# An antibody Fv against a VRR-NUC domain

The starting design was an antibody Fv set against the helices and adjoining strand of a VRR-NUC domain-containing protein from Paracoccaceae.

Target: MVTSDFKLTSTLEATVEDTVIAWAENNGWVHRFMSYRGRRGCPDSFFFGFGVIVMIEFKKPKKGLDRLQIEEHRRLEDAGLRPWVVSKAETGIEILRRMMK

Starting Fv: VH: EVQLVESGGGLVQPGGSLRLSCAASGYNFNNYYINWVRQAPGKGLEWVGDIFPGNDFINYNQNFKDRFTISRDKSKNTAYLQMNSLRAEDTAVYYCARTRTLPAVYFYLDYWGQGTLVTVSS VL: DIQMTQSPSSLSASVGDRVTITCRASESIDDDDDSYFNWFQQKPGKAPKLLIYSDDYLQSGVPSRFSGSGSGTDFTLTISSLQPEDFATYYCHQTSIFYSAFGQGTKVEIK

Predicted complex (target, then binder):
Amino acid sequence: MVTSDFKLTSTLEATVEDTVIAWAENNGWVHRFMSYRGRRGCPDSFFFGFGVIVMIEFKKPKKGLDRLQIEEHRRLEDAGLRPWVVSKAETGIEILRRMMK
Amino acid sequence: EVQLVESGGGLVQPGGSLRLSCAASGYNFNNYYINWVRQAPGKGLEWVGDIFPGNDFINYNQNFKDRFTISRDKSKNTAYLQMNSLRAEDTAVYYCARTRTLPAVYFYLDYWGQGTLVTVSS
Amino acid sequence: DIQMTQSPSSLSASVGDRVTITCRASESIDDDDDSYFNWFQQKPGKAPKLLIYSDDYLQSGVPSRFSGSGSGTDFTLTISSLQPEDFATYYCHQTSIFYSAFGQGTKVEIK
């Protein structure tokens, strides 16, 4: 009883990230959770495939990035990359689908 | 100074093609979407599409996706709008405008070019 | 894709009047951190000018008589005391990662 309520809650909270990763791995992407050694602000998820790397930070709706994440996203964009911030599975999947070409 | 300058407009016959350019300066071209927005005489604003130059991520208004192509040349800090199979209703002033994505919670068109006129008529 | 419907299409007003323009999105914007709502002003022969971004933030250089409010599907631009330079066309605007749309515009004219 208590265990099933806990599992349901955990499943609902993790569904977006897990859904995108599952789709990506079924569609030719290699996913890795990432962190930097000795540095903060790394986007959580990297997707490798099709000659590109796609970085996605999964956030709840209206949840902004913290200051260290904002600064790192700025540095990555200055380097010509586009780290994404995503709150919906459909959004993450569509980003990956478009980058497959 | 942030500047966006459209060029390439002109008179073209129905069925013809035209390529517009949006030359950007005064900021890091790779960090901002370039949007194409058009306005027919006496009408409202219509979004055509956009591109994120850093990774070539492109979106289209579905009304144009079969005839219009957006691209960019990072070495020239320039975005392009290739328009094919032009019709009289494509007559409009075409603007480019930029959108900041960082932090990813803010999307707004803060700087616009002056526009370039495309006239499609026989 | 989200459709934006403005009301009214036009209005006539006098200097000093309080003016309210409304905009309705075909889908809720509140539950989507990928979507944002903005307001633009356009005068004849000129490019549009950003007034309000992210629902209610004033762009730099925009007078405080302009304000934005609303959430979900219903958004409002208010001009608290109309000035001669405010006679223009106003557009609401939604943007996201994948799509952007303008309302059809509201022309504010001298009464």

Numbering is sequential along each chain. Heavy-chain CDR-H3 lay along the target helix bearing I70, R74 and E77, while CDR-H2 covered R82, W84 and R98. Light-chain CDR-L3 met W84 and the T91–I95 stretch, and the acidic CDR-L1 reached K88.

All structures and binding effects here come from modeling, and none has been tested experimentally. Each mutant was built on and compared with the baseline, the best design up to that point.

## The loops around the site

The first swap was heavy-chain Y32H, at a tyrosine with no steady target contact. Its predicted effect on binding was neutral, and the baseline stood. Histidine made no steady contact either.

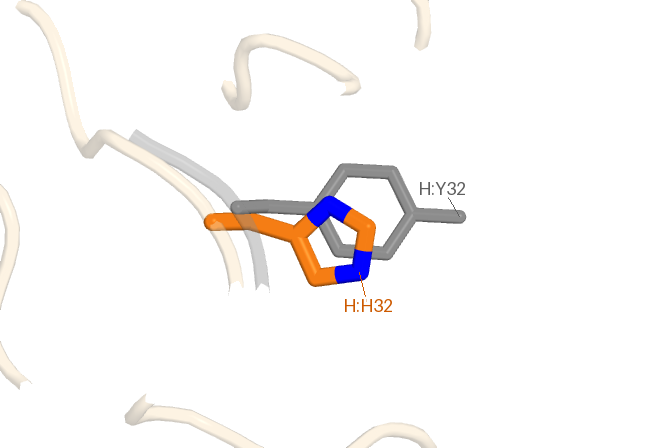
Heavy-chain Y32H, with no target residue near enough to draw; close-ups show old side chains gray, new ones orange and target residues blue. Dashes in these pictures mark polar contacts in a single prediction; the text follows the consensus of the predictions, so the two can differ.

Next came heavy-chain I58Q with light-chain I97T and F98I. The I58 backbone had hydrogen-bonded to target R98, I97 had touched W84, and F98 had covered T91, E94 and I95. The predicted advantage went heavily to the baseline. The mutant could not be placed reliably on the target, perhaps because CDR-L3 had lost hydrophobic bulk.

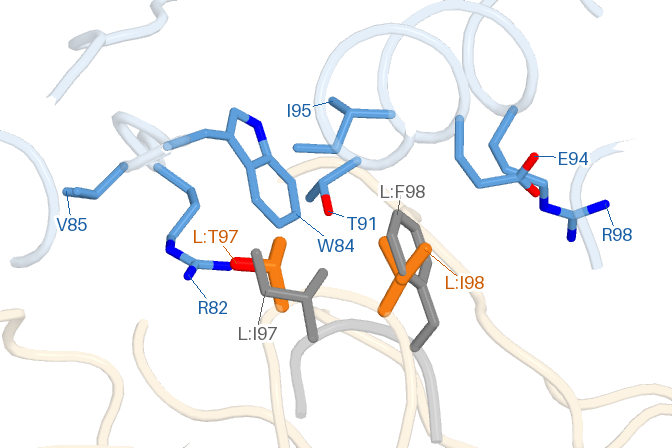
Light-chain F98I and I97T near target W84, T91, E94 and I95.

Heavy-chain A104D was paired with light-chain D32Y, replacing an alanine that grazed target V85 and an aspartate salt-bridged to K88. The complex was predicted to form more readily, and this became the baseline. D104 rested on I70 and Y32 only brushed K88, while light-chain D33 gained contact with V86. That salt bridge was evidently dispensable, though neither swap could be credited alone.

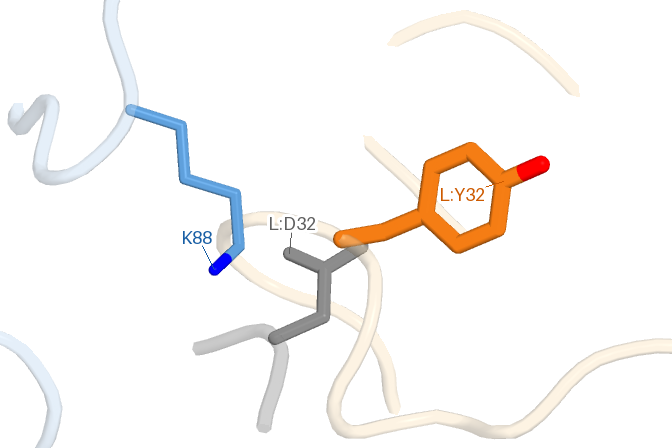
Light-chain D32Y beside target K88, with the old binder laid onto the new pose.

## The heavy chain from R74 to W84

Heavy-chain R100Y removed an arginine that by then formed a salt bridge with target D78. The predicted effect was detrimental. Tyrosine hydrogen-bonded to R74, but heavy-chain L102 left E77 and light-chain D33 lost contacts with V86 and S87. A positive charge probably suited the acidic E77–D78 pair better.

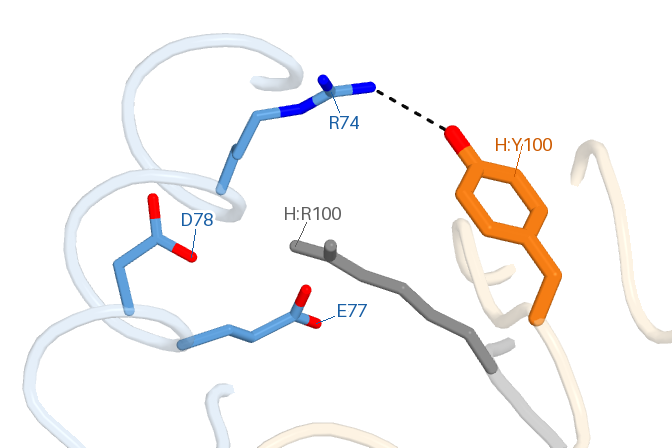
Heavy-chain R100Y beside target R74, E77 and D78.

The following mutant combined heavy-chain F52Y, N55L and P103A. F52 had lain against target R82, N55 had skimmed the surface around R82 and W84, and P103 had touched L65. Modeled binding favored the mutant, and all three swaps were kept. Y52 added a hydrogen bond to the L81 backbone, L55 settled against L81, R82 and W84, and A103 reached I70 and H73 as well as L65. Closer nonpolar packing plausibly contributed.

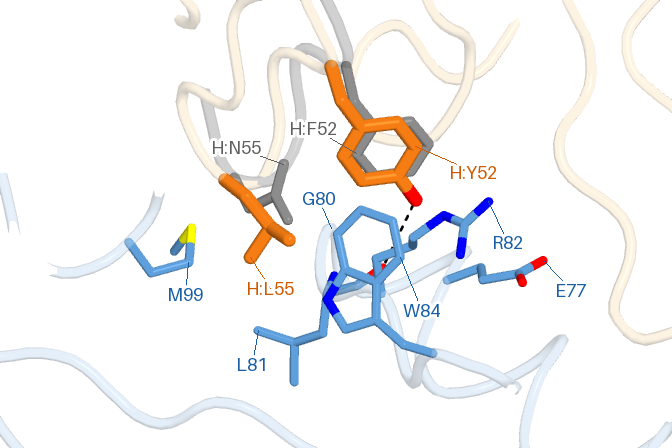
Heavy-chain N55L and F52Y against target L81, R82 and W84.

Heavy-chain L102W enlarged a residue in glancing contact with target R74 and E77. The complex was expected to form about as readily, so leucine stayed. Tryptophan lay more fully against both, and heavy-chain R100 paired with E77, but these contacts brought no clear gain.

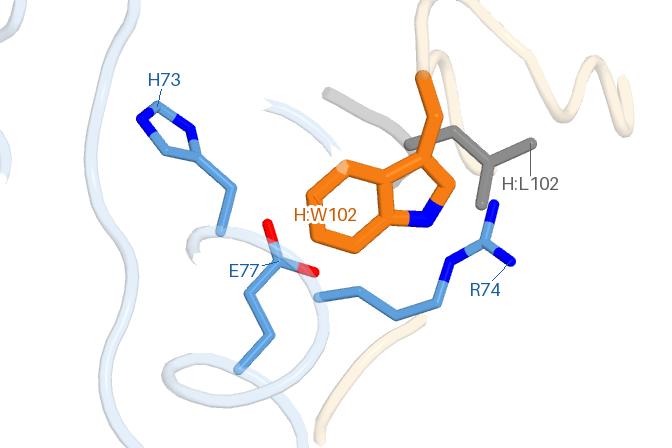
Heavy-chain L102W near target H73, R74 and E77.

## CDR-H2 and the light-chain contacts

Heavy-chain F57M and A103F were made with light-chain D33E. F57 had covered target W84, R98 and M99, A103 had touched L65, I70 and H73, and D33 had hydrogen-bonded to S87, K88 and T91. The computed effect was severely detrimental. M57 kept only W84, F103 lay on L65 and V85, and E33 touched P61 and K88 without those hydrogen bonds. Any of these disruptions could have been responsible.

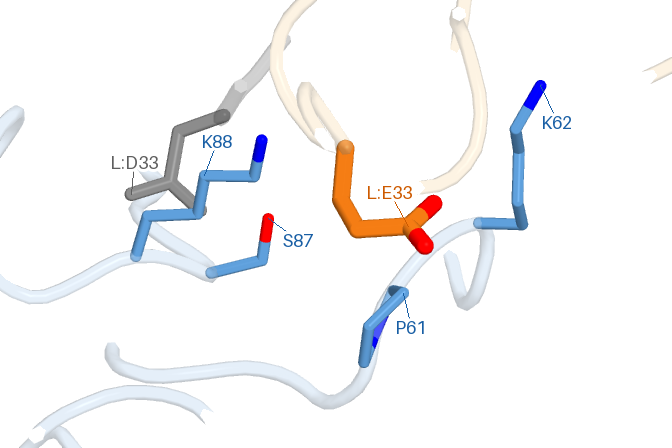
Light-chain D33E near target P61, K62, S87 and K88, with the old binder laid onto the new pose.

Heavy-chain N30S and I58Q altered a residue that grazed target G80 and another whose backbone bonded to R98. The prediction was a tie, and neither was kept. S30 made no steady contact, while Q58 preserved the backbone bond, which needs no particular side chain. This pointed to the light-chain swaps as the likelier trouble in the earlier I58Q mutant.

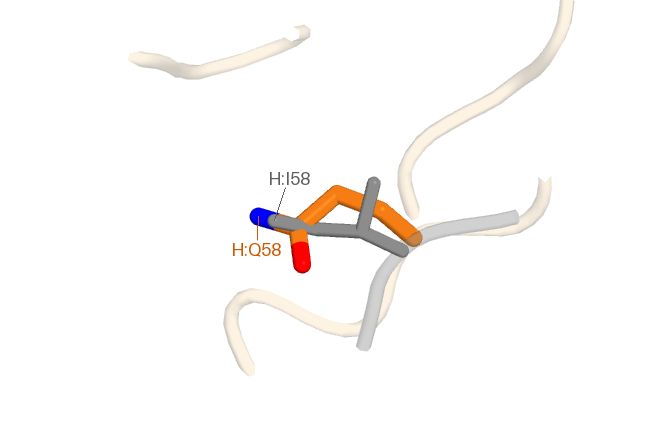
Heavy-chain I58Q, with no target residue near enough to draw.

Heavy-chain Y52L, G54P and L55F reworked CDR-H2, where Y52 had bonded to the target's L81 backbone, G54 had brushed G80, and L55 had covered L81, R82 and W84. The complex was predicted to form less readily. L52 touched R82 and W84, P54 touched L81, and F55 met R82 and M99. The lost hydrogen bond or a proline-stiffened turn may have outweighed the new packing.

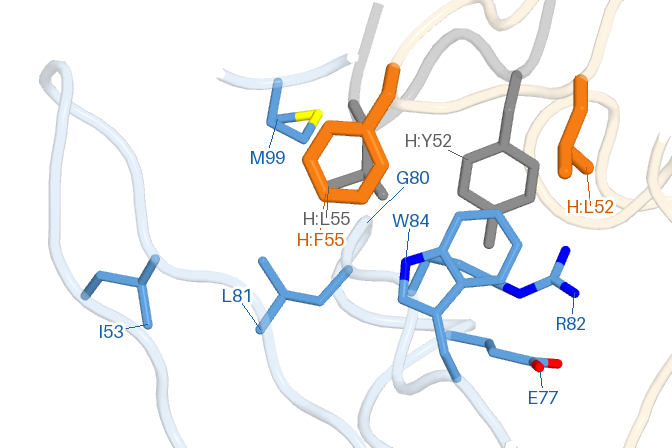
Heavy-chain L55F and Y52L near target L81, R82, W84 and M99.

Heavy-chain F57Y, at the ring covering target W84, R98 and M99, came with light-chain D33R, at the aspartate bonded to S87, K88 and T91. The modeled effect was strongly detrimental. Y57 kept the same partners, but R33 touched only V85, and heavy-chain L55 left W84. Arginine, long and charged like nearby K88, was the likelier culprit, although it was not tested alone.

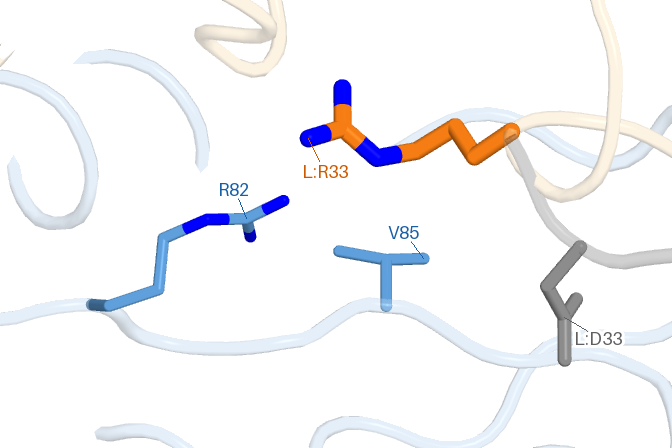
Light-chain D33R with target R82 and V85, the old binder laid onto the new pose.

Light-chain F98Q replaced the ring lying across target T91, E94, I95 and R98. The baseline held a large predicted advantage. Glutamine merely brushed E94, and new heavy-chain contacts with H73 and E77 did not compensate. Together with the F98I mutant, this suggested that the helix face needed a broad aromatic surface.

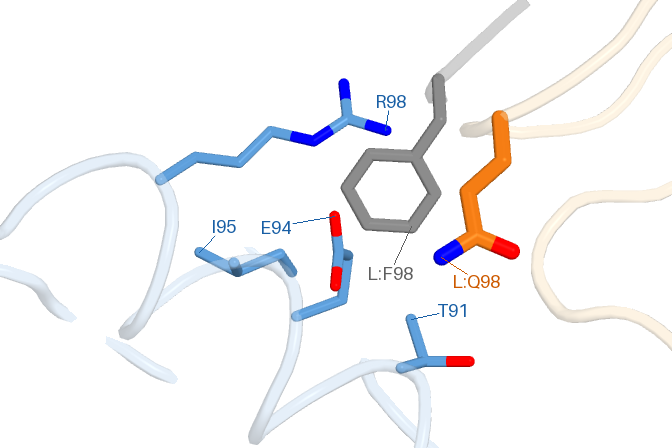
Light-chain F98Q facing target T91, E94, I95 and R98.

Light-chain D33Y, made alone, replaced the aspartate hydrogen-bonded to target S87, K88 and T91. The complex was predicted to form more readily, giving a new baseline. Y33 lay on E90, T91 and E94, while light-chain D34 took up bonds to S87 and the light-chain D30 backbone bonded to K88. The ring apparently added helix packing that glutamate and arginine had not, while its neighbors supplied the polar contacts.

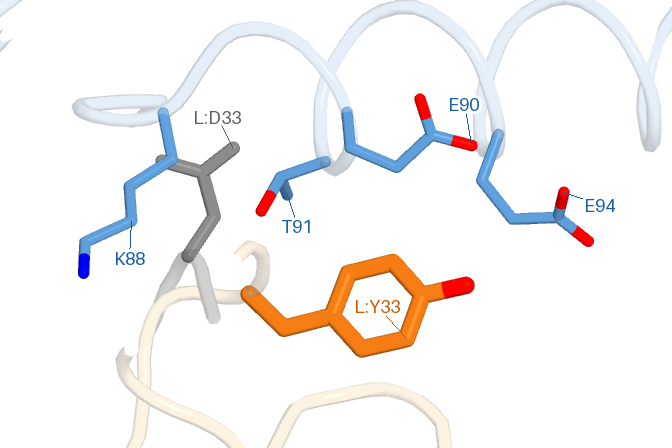
Light-chain D33Y near target K88, E90, T91 and E94, with the old binder laid onto the new pose.

## CDR-H3 and the surrounding loops

Heavy-chain N31V and T101Q were combined with light-chain I97V. N31 had touched target E77 and hydrogen-bonded to D78, T101 had no steady partner, and I97 had touched W84 and I95. The predicted effect was favorable, and all three were carried forward. V31 kept only E77, V97 kept only W84, and Q101 grazed E77, R82 and V85. Those contacts explained little, so the gain may have been indirect: heavy-chain R100 paired with E77, and L102 settled onto H73 and R74.

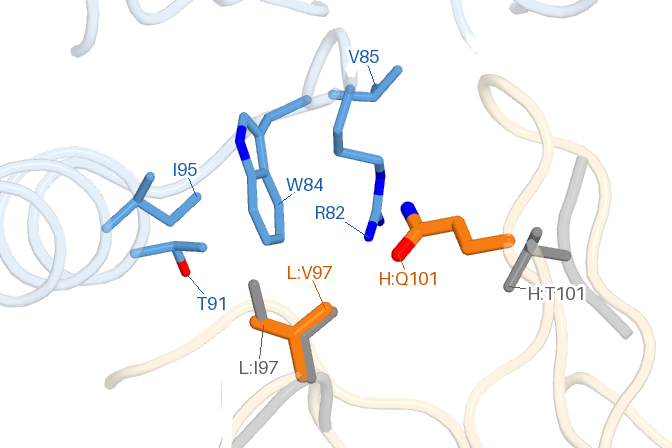
Light-chain I97V and heavy-chain T101Q near target R82, W84, V85 and I95.

Heavy-chain L102G came with light-chain Y32K and Y33L. L102 had covered target I70, H73 and R74, Y32 had touched E90, and Y33 had spanned E90, T91 and E94. The computed advantage lay with the baseline. G102 made no steady contact, K32 only skimmed the surface, and L33 lost E94. Heavy-chain D104 also left K59 and L65 for R74. Thinner packing on both helices was a plausible cause.

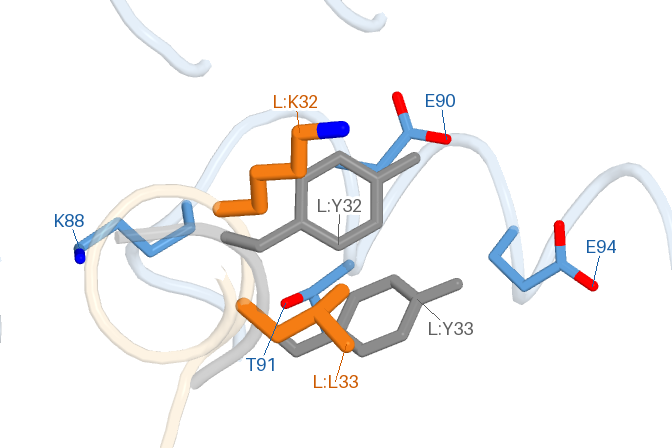
Light-chain Y33L and Y32K near target K88, E90, T91 and E94.

Heavy-chain Y52D and R100K replaced the ring on target R82 and the arginine salt-bridged to E77. The complex was expected to form far less readily. D52 gained a salt bridge with R82, but K100 found no steady partner and heavy-chain L102 came off its helix. Charge alone seemed a poor substitute for the ring, for arginine's reach, or for both.

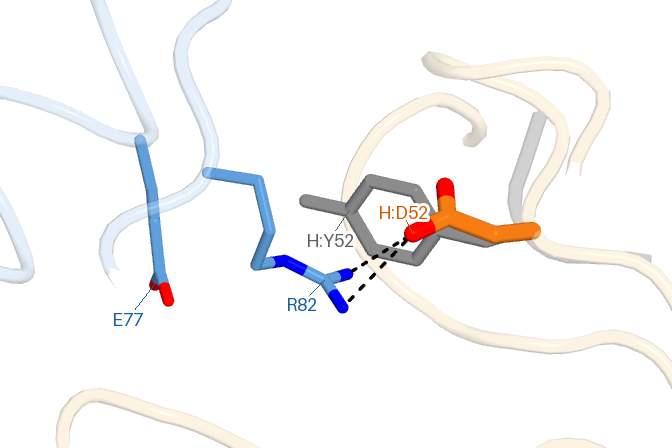
Heavy-chain Y52D near target E77 and R82.

Heavy-chain V105G removed a side chain that only grazed target I70. The predicted effect was detrimental. Glycine brushed K59, and heavy-chain L102 again lost I70, H73 and R74. Valine had probably helped hold the loop in shape.

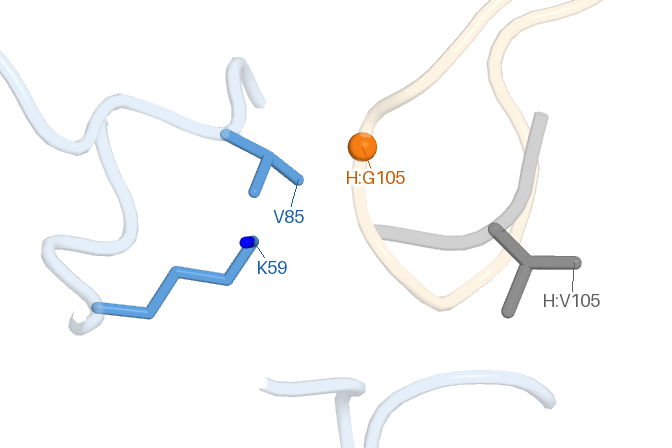
Heavy-chain V105G near target K59 and V85, with the old binder laid onto the new pose.

## What the target wants

The best design carried heavy-chain N31V, F52Y, N55L, T101Q, P103A and A104D, and light-chain D32Y, D33Y and I97V. It was predicted to bind far better than the start, with a confidently modeled interface.

Final Fv: VH: EVQLVESGGGLVQPGGSLRLSCAASGYNFNVYYINWVRQAPGKGLEWVGDIYPGLDFINYNQNFKDRFTISRDKSKNTAYLQMNSLRAEDTAVYYCARTRQLADVYFYLDYWGQGTLVTVSS VL: DIQMTQSPSSLSASVGDRVTITCRASESIDDYYDSYFNWFQQKPGKAPKLLIYSDDYLQSGVPSRFSGSGSGTDFTLTISSLQPEDFATYYCHQTSVFYSAFGQGTKVEIK

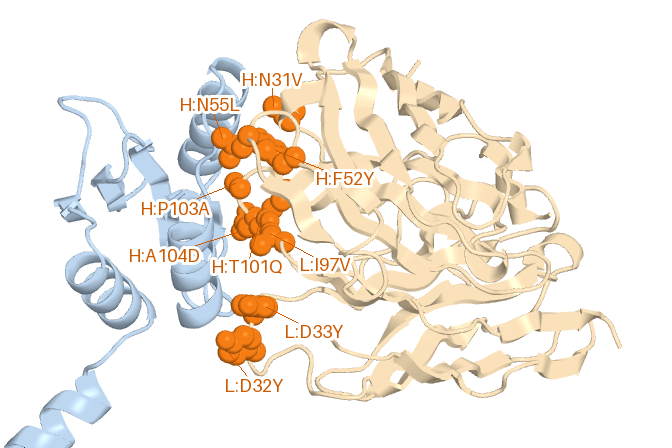
The final complex, with the target pale blue, the binder pale orange and side chains that differ from the start as orange spheres.

The predictions favored aromatic cover for the target's E90–I95 helix, from light-chain F98 and Y33, with light-chain D34 hydrogen-bonding to S87, K88 and T91. Around target R82, W84 and R98, they favored rings and nonpolar side chains, here heavy-chain Y52, L55 and F57, although these were never varied singly.

In heavy-chain CDR-H3, they favored arginine at 100 for target E77 or D78, leucine or tryptophan at 102 against the R74 helix, and valine at 105 as likely loop support. Small A103 fitted against I70 and H73, and D104 paired with K59, though both arrived with other swaps.

The clearest things to avoid were a polar replacement for light-chain F98, loss of the charge at heavy-chain 100, and glycine at heavy-chain 105. Mutants with long charged residues at light-chain 33 or without a ring at heavy-chain 52 also fared poorly in the predictions, always alongside other changes.